Designing an antibody against ParB

Our target is ParB, a bacterial chromosome partitioning protein, or possibly just one domain of it: MIKYNYEYTKLGDITYNLLRNPQDIKSYLLEFILKEWEIDRIEAPDQPWTVEWMDSLKAFTFALQQIDLSSIKLKPDLMAYEKDGESFVDDLQERVEEREESFLRGLSFEPLLVNGHNFELMDGYTRYMLFNKYHQKQVYAYVGHDH

The site is mostly helical and strongly acidic. It centres on the target's Asp91, Glu94, Glu97, Glu98, Glu100 and Glu101, with Glu86 in a nearby loop. Arg95, Arg99 and Lys133 supply some positive charge, and Leu104 offers a hydrophobic surface.

The binder is an antibody Fv, which starts as: VH: EVQLVESGGGLIQPGGSLRLSCVVSGFTVSRRTMSWIRQAPGKGLEWVSVIDRGGDTYYADSVKGRFTISRDSSQNTLYLQMNSLRAEDTAVYYCARLPSLRNAWGQGTLVTVSS VL: DIQMTQSPSPLSASVGDRVTITCQASQDIIILINWYQQKPGKAPKLLIHDTKKLQAGVPSRFSGSGSGTDFTFTISSLQPEDIATYYCQQRSSNSSTFGGGTKVEIK

A model of the two together, with the target as the first chain:
Amino acid sequence: MIKYNYEYTKLGDITYNLLRNPQDIKSYLLEFILKEWEIDRIEAPDQPWTVEWMDSLKAFTFALQQIDLSSIKLKPDLMAYEKDGESFVDDLQERVEEREESFLRGLSFEPLLVNGHNFELMDGYTRYMLFNKYHQKQVYAYVGHDH
Amino acid sequence: EVQLVESGGGLIQPGGSLRLSCVVSGFTVSRRTMSWIRQAPGKGLEWVSVIDRGGDTYYADSVKGRFTISRDSSQNTLYLQMNSLRAEDTAVYYCARLPSLRNAWGQGTLVTVSS
Amino acid sequence: DIQMTQSPSPLSASVGDRVTITCQASQDIIILINWYQQKPGKAPKLLIHDTKKLQAGVPSRFSGSGSGTDFTFTISSLQPEDIATYYCQQRSSNSSTFGGGTKVEIK
Repeated sequence: MIKYNYEYTKLGDITYNLLRNPQDIKSYLLEFILKEWEIDRIEAPDQPWTVEWMDSLKAFTFALQQIDLSSIKLKPDLMAYEKDGESFVDDLQERVEEREESFLRGLSFEPLLVNGHNFELMDGYTRYMLFNKYHQKQVYAYVGHDH
Repeated sequence: EVQLVESGGGLIQPGGSLRLSCVVSGFTVSRRTMSWIRQAPGKGLEWVSVIDRGGDTYYADSVKGRFTISRDSSQNTLYLQMNSLRAEDTAVYYCARLPSLRNAWGQGTLVTVSS
Repeated sequence: DIQMTQSPSPLSASVGDRVTITCQASQDIIILINWYQQKPGKAPKLLIHDTKKLQAGVPSRFSGSGSGTDFTFTISSLQPEDIATYYCQQRSSNSSTFGGGTKVEIK
């Protein structure tokens, strides 16, 4: 297991655990985020954007940026997603409630994961909602593009 | 139209075992943090156990090592396995969707531990 | 485990009185506090979440405040239907510790 050297930095009211080196960012995303999406693809195959995100994650280079939280776009199909009478949005609200204690205790959060071509949020929906709840204007994100 | 229905309570001798069940409708148990809360007759609420969204389990010190929380996603049911029961475990046991703000409680099932 | 200590218990007051219940956490941590009302034979009902935010449909005579280890629940003008036991609760994803309760009675 790779152990990453994080920089802990406050922006607004949020403490982040940052990776700055693009190679470390890519390695981290492939090790953790890609694995999570592979599980999601198997468990929820009716979510075609997961495959699109996996392809983008593999192809993109990611860089740490400070961006306006208001510039981030949520995937509409995910925000409208329902299965077996349960909605992604209701589940997301509960996840926010669970993570709120971490925020109040000053624990660190990973940067959001954003597609640099359209500013679509690829990962960090719980953190996005939490940061909005606590009125953050700018956030750290790993922003991806195909170079 | 959320319902939580506990069952499996009853009278048992000290040292005995019971398994409580909580059948849930209106939401999926396996994707929610779920808790057991108990209330001894005439006493206050006591948190007993929780199973979080990821399946990690936590217990109050008074029951740790004796009680096991679990769930079965195919039956949408929460369980509490209670072993080595003691008189002080006598209580109404509630299953609940806690700590969620979409707070939902069952009606409770009485467990009486008596010689 | 964190201990939550409520006072007073019990409490008697007249209709129209201001009622104040306090809750103290055993550890100096930043936590979210919920307040519940329980009537005899019923499951508890959430009234206030996140220290001071009223649940939908809860009358405005109920309020909460506090920070750190000291939290307060107030009924600004006690009504007959407010006869109940009130509990504070530490809200956490890995525990849900309750206070000992305060039974509120009408004189």

Numbering runs sequentially along each chain. Residues called heavy or light belong to the antibody, and all others to the target. Nothing here is measured in a laboratory: the structures are computed, and each effect is judged from the predicted interface. Every mutant is compared with the reference, the best design so far.

Do heavy Thr28Ser, Arg97Asn and Arg102Ile bring about stronger binding than that of the reference? No, predicted binding weakens sharply. In the reference, heavy Thr28 hydrogen-bonds to Glu86, heavy Arg97 forms a salt bridge with Glu94, and heavy Arg102 forms one with Glu97. The mutant cannot be placed reliably, but losing positive charge against so acidic a surface is a likely cause.

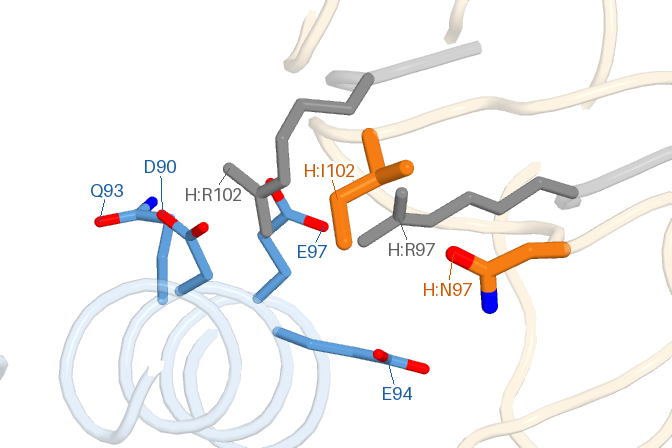
Heavy Arg102Ile and Arg97Asn near Asp90, Glu94 and Glu97, with old side chains gray, new ones orange and target residues blue. Dashes in these pictures mark polar contacts in a single prediction; the text goes by what most predictions agree on, which may be fewer bonds.

I'm tempted to drop light Gln90Asp with Arg91Lys from the panel. Would that mean missing a better binder? No, drop it; predicted binding declines. Light Gln90 has no lasting contact, whereas light Arg91 lies against Glu97 and hydrogen-bonds to its backbone. The mutant's pose is uncertain. Lysine may be a poor substitute for arginine's broad guanidinium group, or the added acid may be unwelcome.

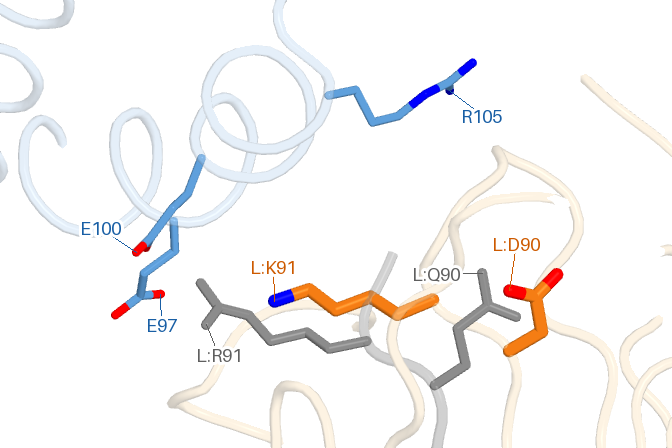
Light Arg91Lys and Gln90Asp, with the target's Glu97, Glu100 and Arg105.

How would you characterise the impact of light Ile30Ser and Ser93Val on the bound state? The modelled bound state is stabilised. Light 30 gives up most of its contact with Leu104. Light 93, previously only grazing the target, now packs against Glu98 and makes a backbone hydrogen bond to Glu101. That looks the likelier source of the gain, though the mutations are not separated. Both go into the new reference.

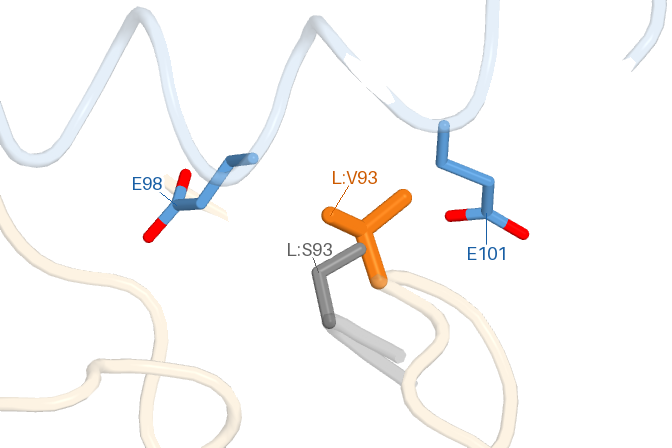
Light Ser93Val beside the target's Glu98 and Glu101.

Is complex formation favoured or disfavoured by light Arg91His and Ser92Leu? Strongly disfavoured, the prediction says. The reference has hydrogen bonds from light Arg91 to the Glu97 backbone and from light Ser92 to Glu101. No dependable pose emerges for the mutant, though histidine, shorter and mostly uncharged, seems ill suited to arginine's job.

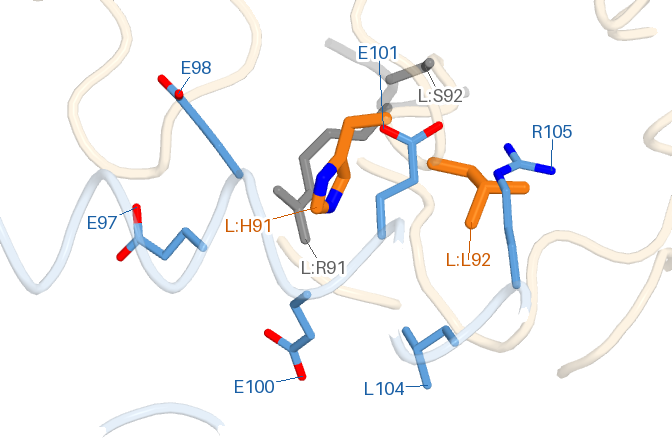
Light Ser92Leu and Arg91His overlaid on the reference pose, near Glu97, Glu100 and Glu101.

Do light Lys53Glu and Arg91Tyr strengthen binding? No, computed binding is much weaker, and the pose is again unresolved. Light Lys53 sits near the target's Lys133, so reversing its charge could relieve repulsion. But the pair also makes the antibody more negative and replaces light Arg91, the partner of the Glu97 backbone, which may outweigh any relief.

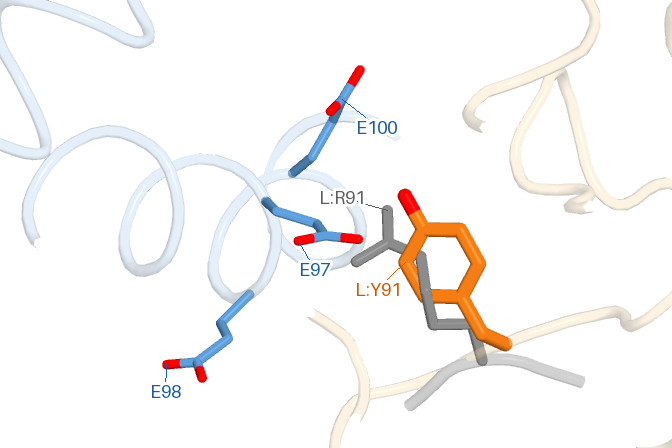
Light Arg91Tyr with the target's Glu97, Glu98 and Glu100.

Suppose I drop heavy Leu98Gly with light Leu32Pro and Ser92Leu. Would I miss a better binder? Yes, keep it; it is predicted to bind better. Heavy 98 goes from no steady contact to brushing Glu94. Light 32 stops packing against Glu101 and Leu104 and merely skims Glu100 and Tyr134, while light 92 trades its hydrogen bond to Glu101 for packing.

The antibody also shifts: heavy Pro99 settles on Glu97 and Glu98, heavy Ser100 moves its hydrogen bond from Glu94 to Glu97, and heavy Arg53 lets go of Glu94. Smaller residues may permit this new seating. All three mutations are carried forward, and light Leu92's presence here casts more suspicion on light His91 in the earlier pair.

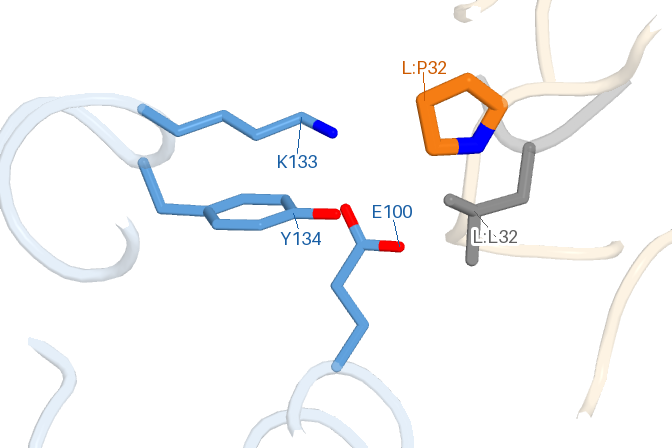
Light Leu32Pro, with the two designs superimposed, near Glu100, Lys133 and Tyr134.

What do heavy Ser100Glu with light Arg91Lys and Val93Ile do to the bound state? It is greatly destabilised in the model. Heavy 100 replaces its hydrogen bond to Glu97 with a carboxylate pressed against that same acid. Light Arg91 now packs on Glu97 and bridges to Glu100 in the reference, but lysine only grazes Glu97. Light 93 keeps its contact with Glu98, so repulsion and the lost bridge are the likely causes.

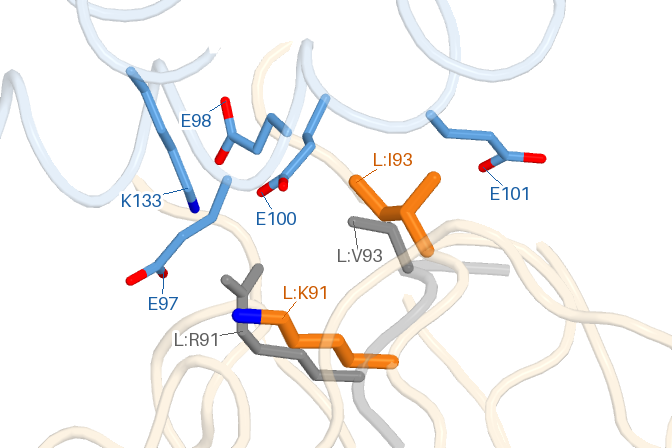
Light Arg91Lys and Val93Ile among Glu97, Glu98, Glu100, Glu101 and Lys133.

Is the complex favoured or disfavoured by heavy Arg32Lys and light Pro32Gln? Disfavoured, as computed. The lysine keeps the salt bridges to Glu86 and Asp91 but loses the packing against Asp91. The glutamine gains hydrogen bonds to Glu100 and Tyr134, yet light Ile31 leaves Leu104 and light Leu92 leaves Glu101. New polar contacts apparently do not repay the lost fit.

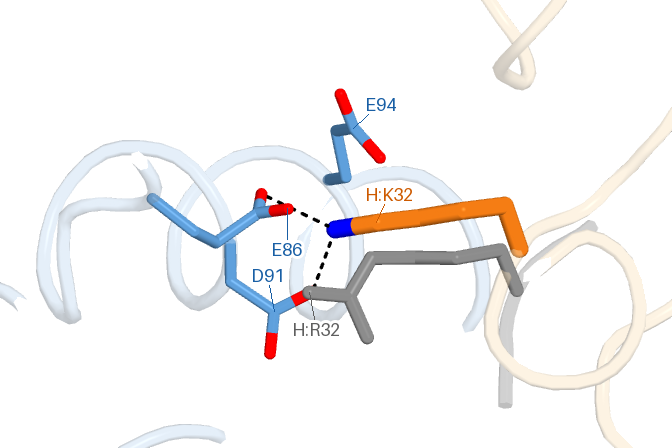
Heavy Arg32Lys facing the target's Glu86, Asp91 and Glu94.

Do heavy Asn103Arg with light Ile31Lys and Arg91Asn improve on the reference? No, predicted binding weakens. Heavy 103, formerly just brushing Glu94, gains salt bridges to Glu86 and Asp90, and light 31 still rests on Leu104. However, light Asn91 holds neither Glu97 nor Glu100, and heavy Pro99 comes off Glu97. Charge added elsewhere does not seem to replace that grip.

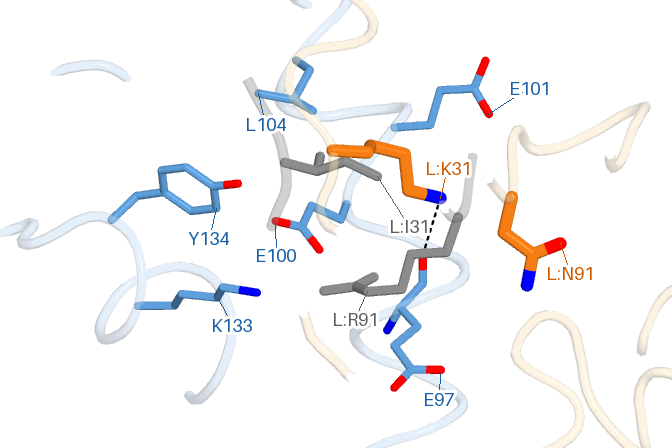
Light Ile31Lys and Arg91Asn near Glu97, Glu100, Leu104 and Lys133.

I'm tempted to leave out heavy Arg97Tyr with light Asn94Pro. Would that cost us a better binder? No, modelled binding falls steeply. Tyrosine packs on Glu94 and hydrogen-bonds to it, but cannot reproduce arginine's salt bridges to Glu86 and Glu94. Light 94 loses its faint touch on Glu101. The pose shifts, pulling heavy Pro99 off Glu97 and Glu98 and breaking heavy Arg102's bridge to Glu97.

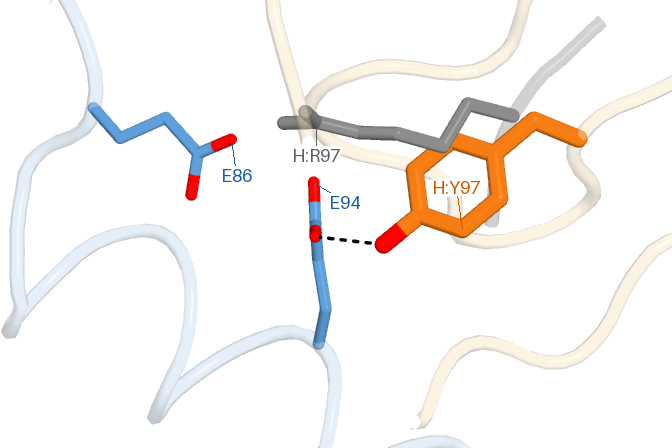
Heavy Arg97Tyr beside the target's Glu86 and Glu94.

How would you describe the effect of heavy Gly98Asn and light Asn94Gly on the bound state? It is predicted to be destabilised. Heavy 98 brushes Glu97 instead of Glu94, and light 94 loses its marginal contact with Glu101. More tellingly, the antibody moves, and heavy Pro99 and Arg102 exchange Glu97 for Glu94. A side chain at heavy 98 may disturb the loop's seating.

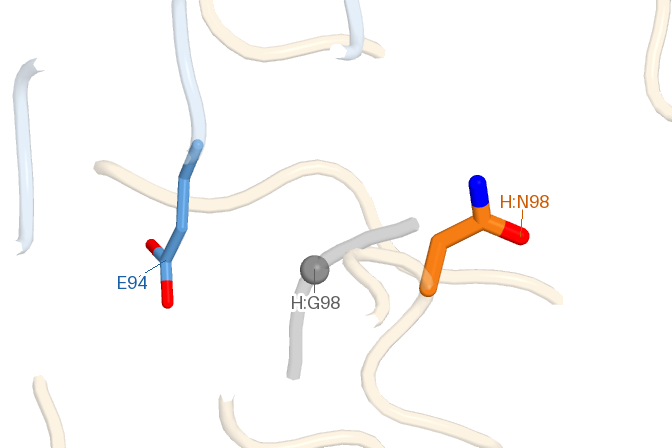
Heavy Gly98Asn near the target's Glu94.

Is complex formation favoured or disfavoured by heavy Phe27Ile and light Pro32Trp? Heavily disfavoured in the prediction. Heavy Phe27 lies against Glu86, and light Pro32 sits just within reach of Glu100 and Tyr134. With no trustworthy mutant pose, contacts cannot explain the loss, although tryptophan may be too bulky there.

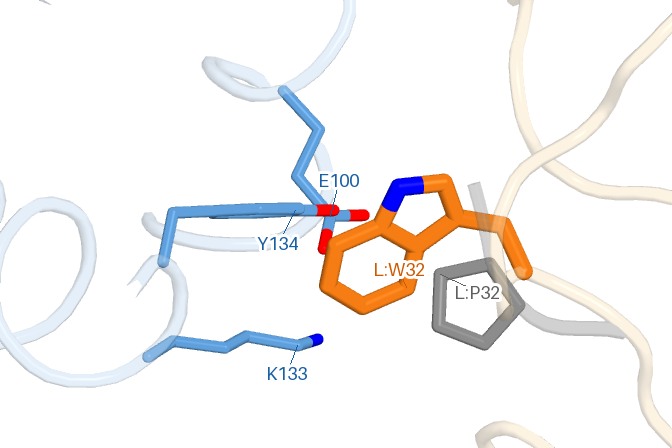
Light Pro32Trp overlaid on the reference pose, near Glu100, Lys133 and Tyr134.

Do heavy Thr33Pro, Ser100Thr and Asn103Trp give stronger binding? No, computed binding weakens. Heavy 33 swaps its hydrogen bond to Glu98 for packing, heavy 100 keeps its bond to Glu97 and adds packing, and heavy 103 moves from grazing Glu94 to lying on Asp90. Meanwhile heavy Pro99 loses Glu97 and Glu98, so the extra bulk may displace a more useful contact.

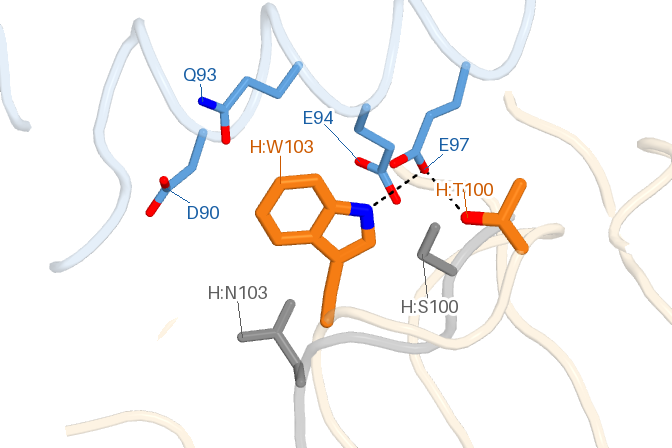
Heavy Asn103Trp and Ser100Thr with Asp90, Gln93, Glu94 and Glu97.

If I drop heavy Arg97Thr with Gly98Arg, do I miss a better binder? No, drop it; predicted binding declines sharply. The arginine effectively moves one position along, gaining a salt bridge to Glu98 while heavy 97 abandons Glu86 and Glu94. The pose shifts, heavy Arg32 loses Asp91, and heavy Pro99 loses its packing. Net charge is unchanged, which suggests that placement matters.

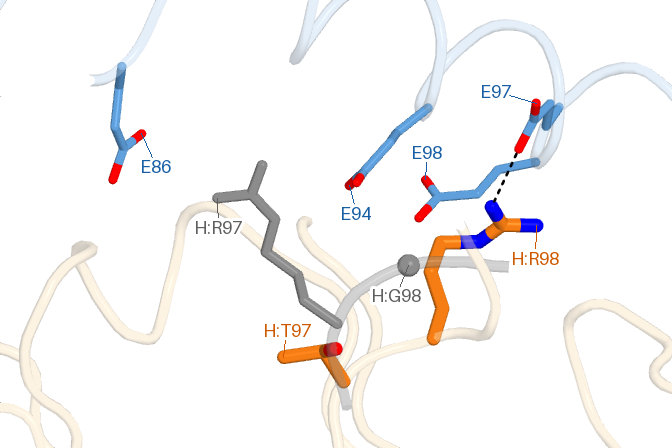
Heavy Gly98Arg and Arg97Thr among Glu86, Glu94, Glu97 and Glu98.

How does the bound state respond to heavy Phe27Lys and light Pro32His? The model has it strongly destabilised. Lysine might seem a natural partner for Glu86, where heavy Phe27 packs, but no reliable pose is found. Light 32, by Glu100 and Tyr134, again receives a larger ring. Since these positions change together both times, we cannot apportion the blame.

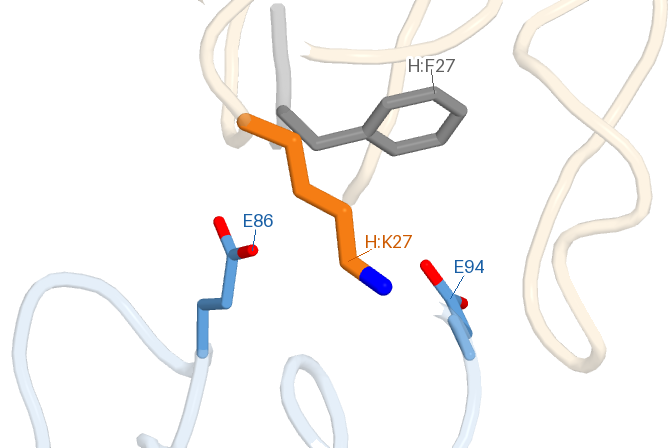
Heavy Phe27Lys near the target's Glu86 and Glu94.

Is the complex favoured or disfavoured by heavy Arg31Thr and Pro99Ser with light Ser30Asn? Predicted to be disfavoured. Heavy 31 loses its salt bridge to Glu43, though it also escapes the like charge of Arg95. Heavy 99 goes from packing on Glu97 and Glu98 to skimming Glu98, and light 30 loosens its contact with Leu104. Each loss could contribute.

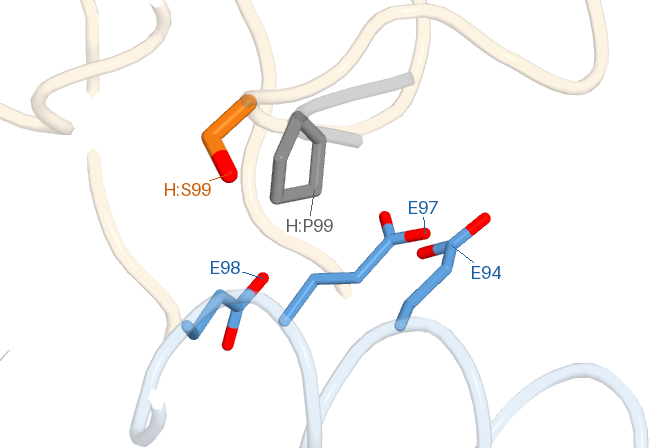
Heavy Pro99Ser with the target's Glu94, Glu97 and Glu98.

Do heavy Thr33Val and Arg53Tyr bring about stronger binding than the reference's? Yes, stronger binding is predicted. In place of threonine's hydrogen bond, heavy Val33 packs against Glu98 and bonds to it through the backbone. Heavy Arg53 bridges to Asp91 and Glu98 but crowds the positive Arg95; tyrosine gives up those bridges and rests on Arg99. Heavy Thr28 gains hydrogen bonds to Glu43 and heavy Arg31 a bridge to Glu36, while heavy Arg32 releases Glu86. Less repulsion and better packing plausibly explain the gain, and both mutations are kept.

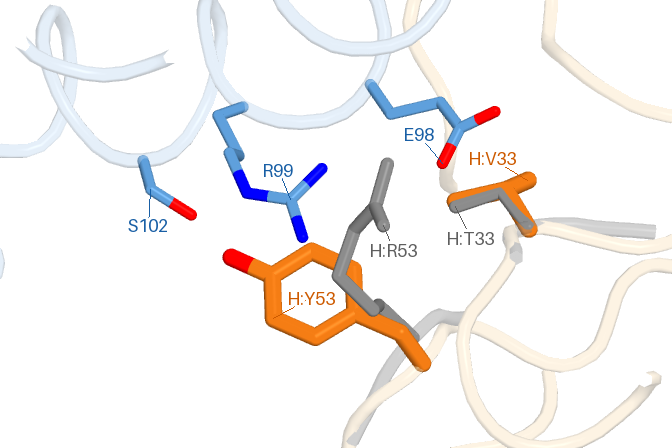
Heavy Arg53Tyr and Thr33Val, with the two designs superimposed, near Glu98, Arg99 and Ser102.

This is the best design overall, with a confidently modelled interface and far better predicted binding than the start. It carries heavy Thr33Val, Arg53Tyr and Leu98Gly, and light Ile30Ser, Leu32Pro, Ser92Leu and Ser93Val: VH: EVQLVESGGGLIQPGGSLRLSCVVSGFTVSRRVMSWIRQAPGKGLEWVSVIDYGGDTYYADSVKGRFTISRDSSQNTLYLQMNSLRAEDTAVYYCARGPSLRNAWGQGTLVTVSS VL: DIQMTQSPSPLSASVGDRVTITCQASQDISIPINWYQQKPGKAPKLLIHDTKKLQAGVPSRFSGSGSGTDFTFTISSLQPEDIATYYCQQRLVNSSTFGGGTKVEIK

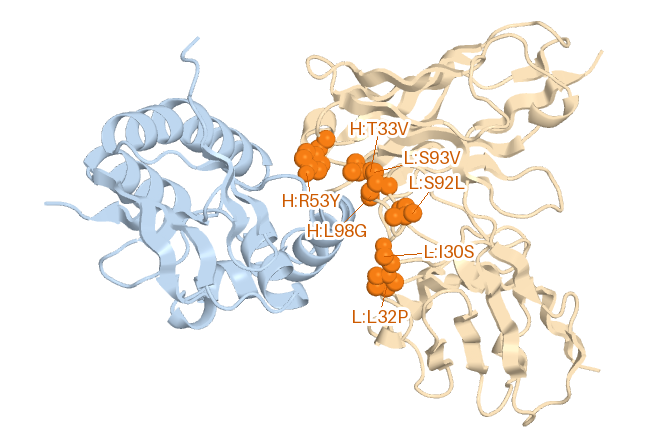
The final complex, with the target pale blue, the antibody pale orange and the changed side chains as orange spheres.

So what does this target want? The predictions favour well-placed arginines: heavy 97 against Glu86, Asp91 and Glu94, light 91 against Glu97 and Glu100, heavy 102 against Glu97, heavy 32 against Asp91, Glu94 and Glu98, and heavy 31 against Glu36, Asp40 and Glu43. The evidence is strongest for heavy 97 and light 91, where every replacement fares worse, though always alongside other mutations.

Between these charges, the predictions favour modest nonpolar side chains lying along the glutamates: heavy Val33 and Pro99, and light Leu92 and Val93. They also favour glycine at heavy 98, proline at light 32, a small hydrogen-bonding serine at heavy 100, light Ile31 against Leu104, and tyrosine at heavy 53 by the target's arginines. They argue against an acid facing Glu97, lysine as a stand-in for arginine, bulk at light 32, and changes that lift heavy Pro99 off Glu97 and Glu98.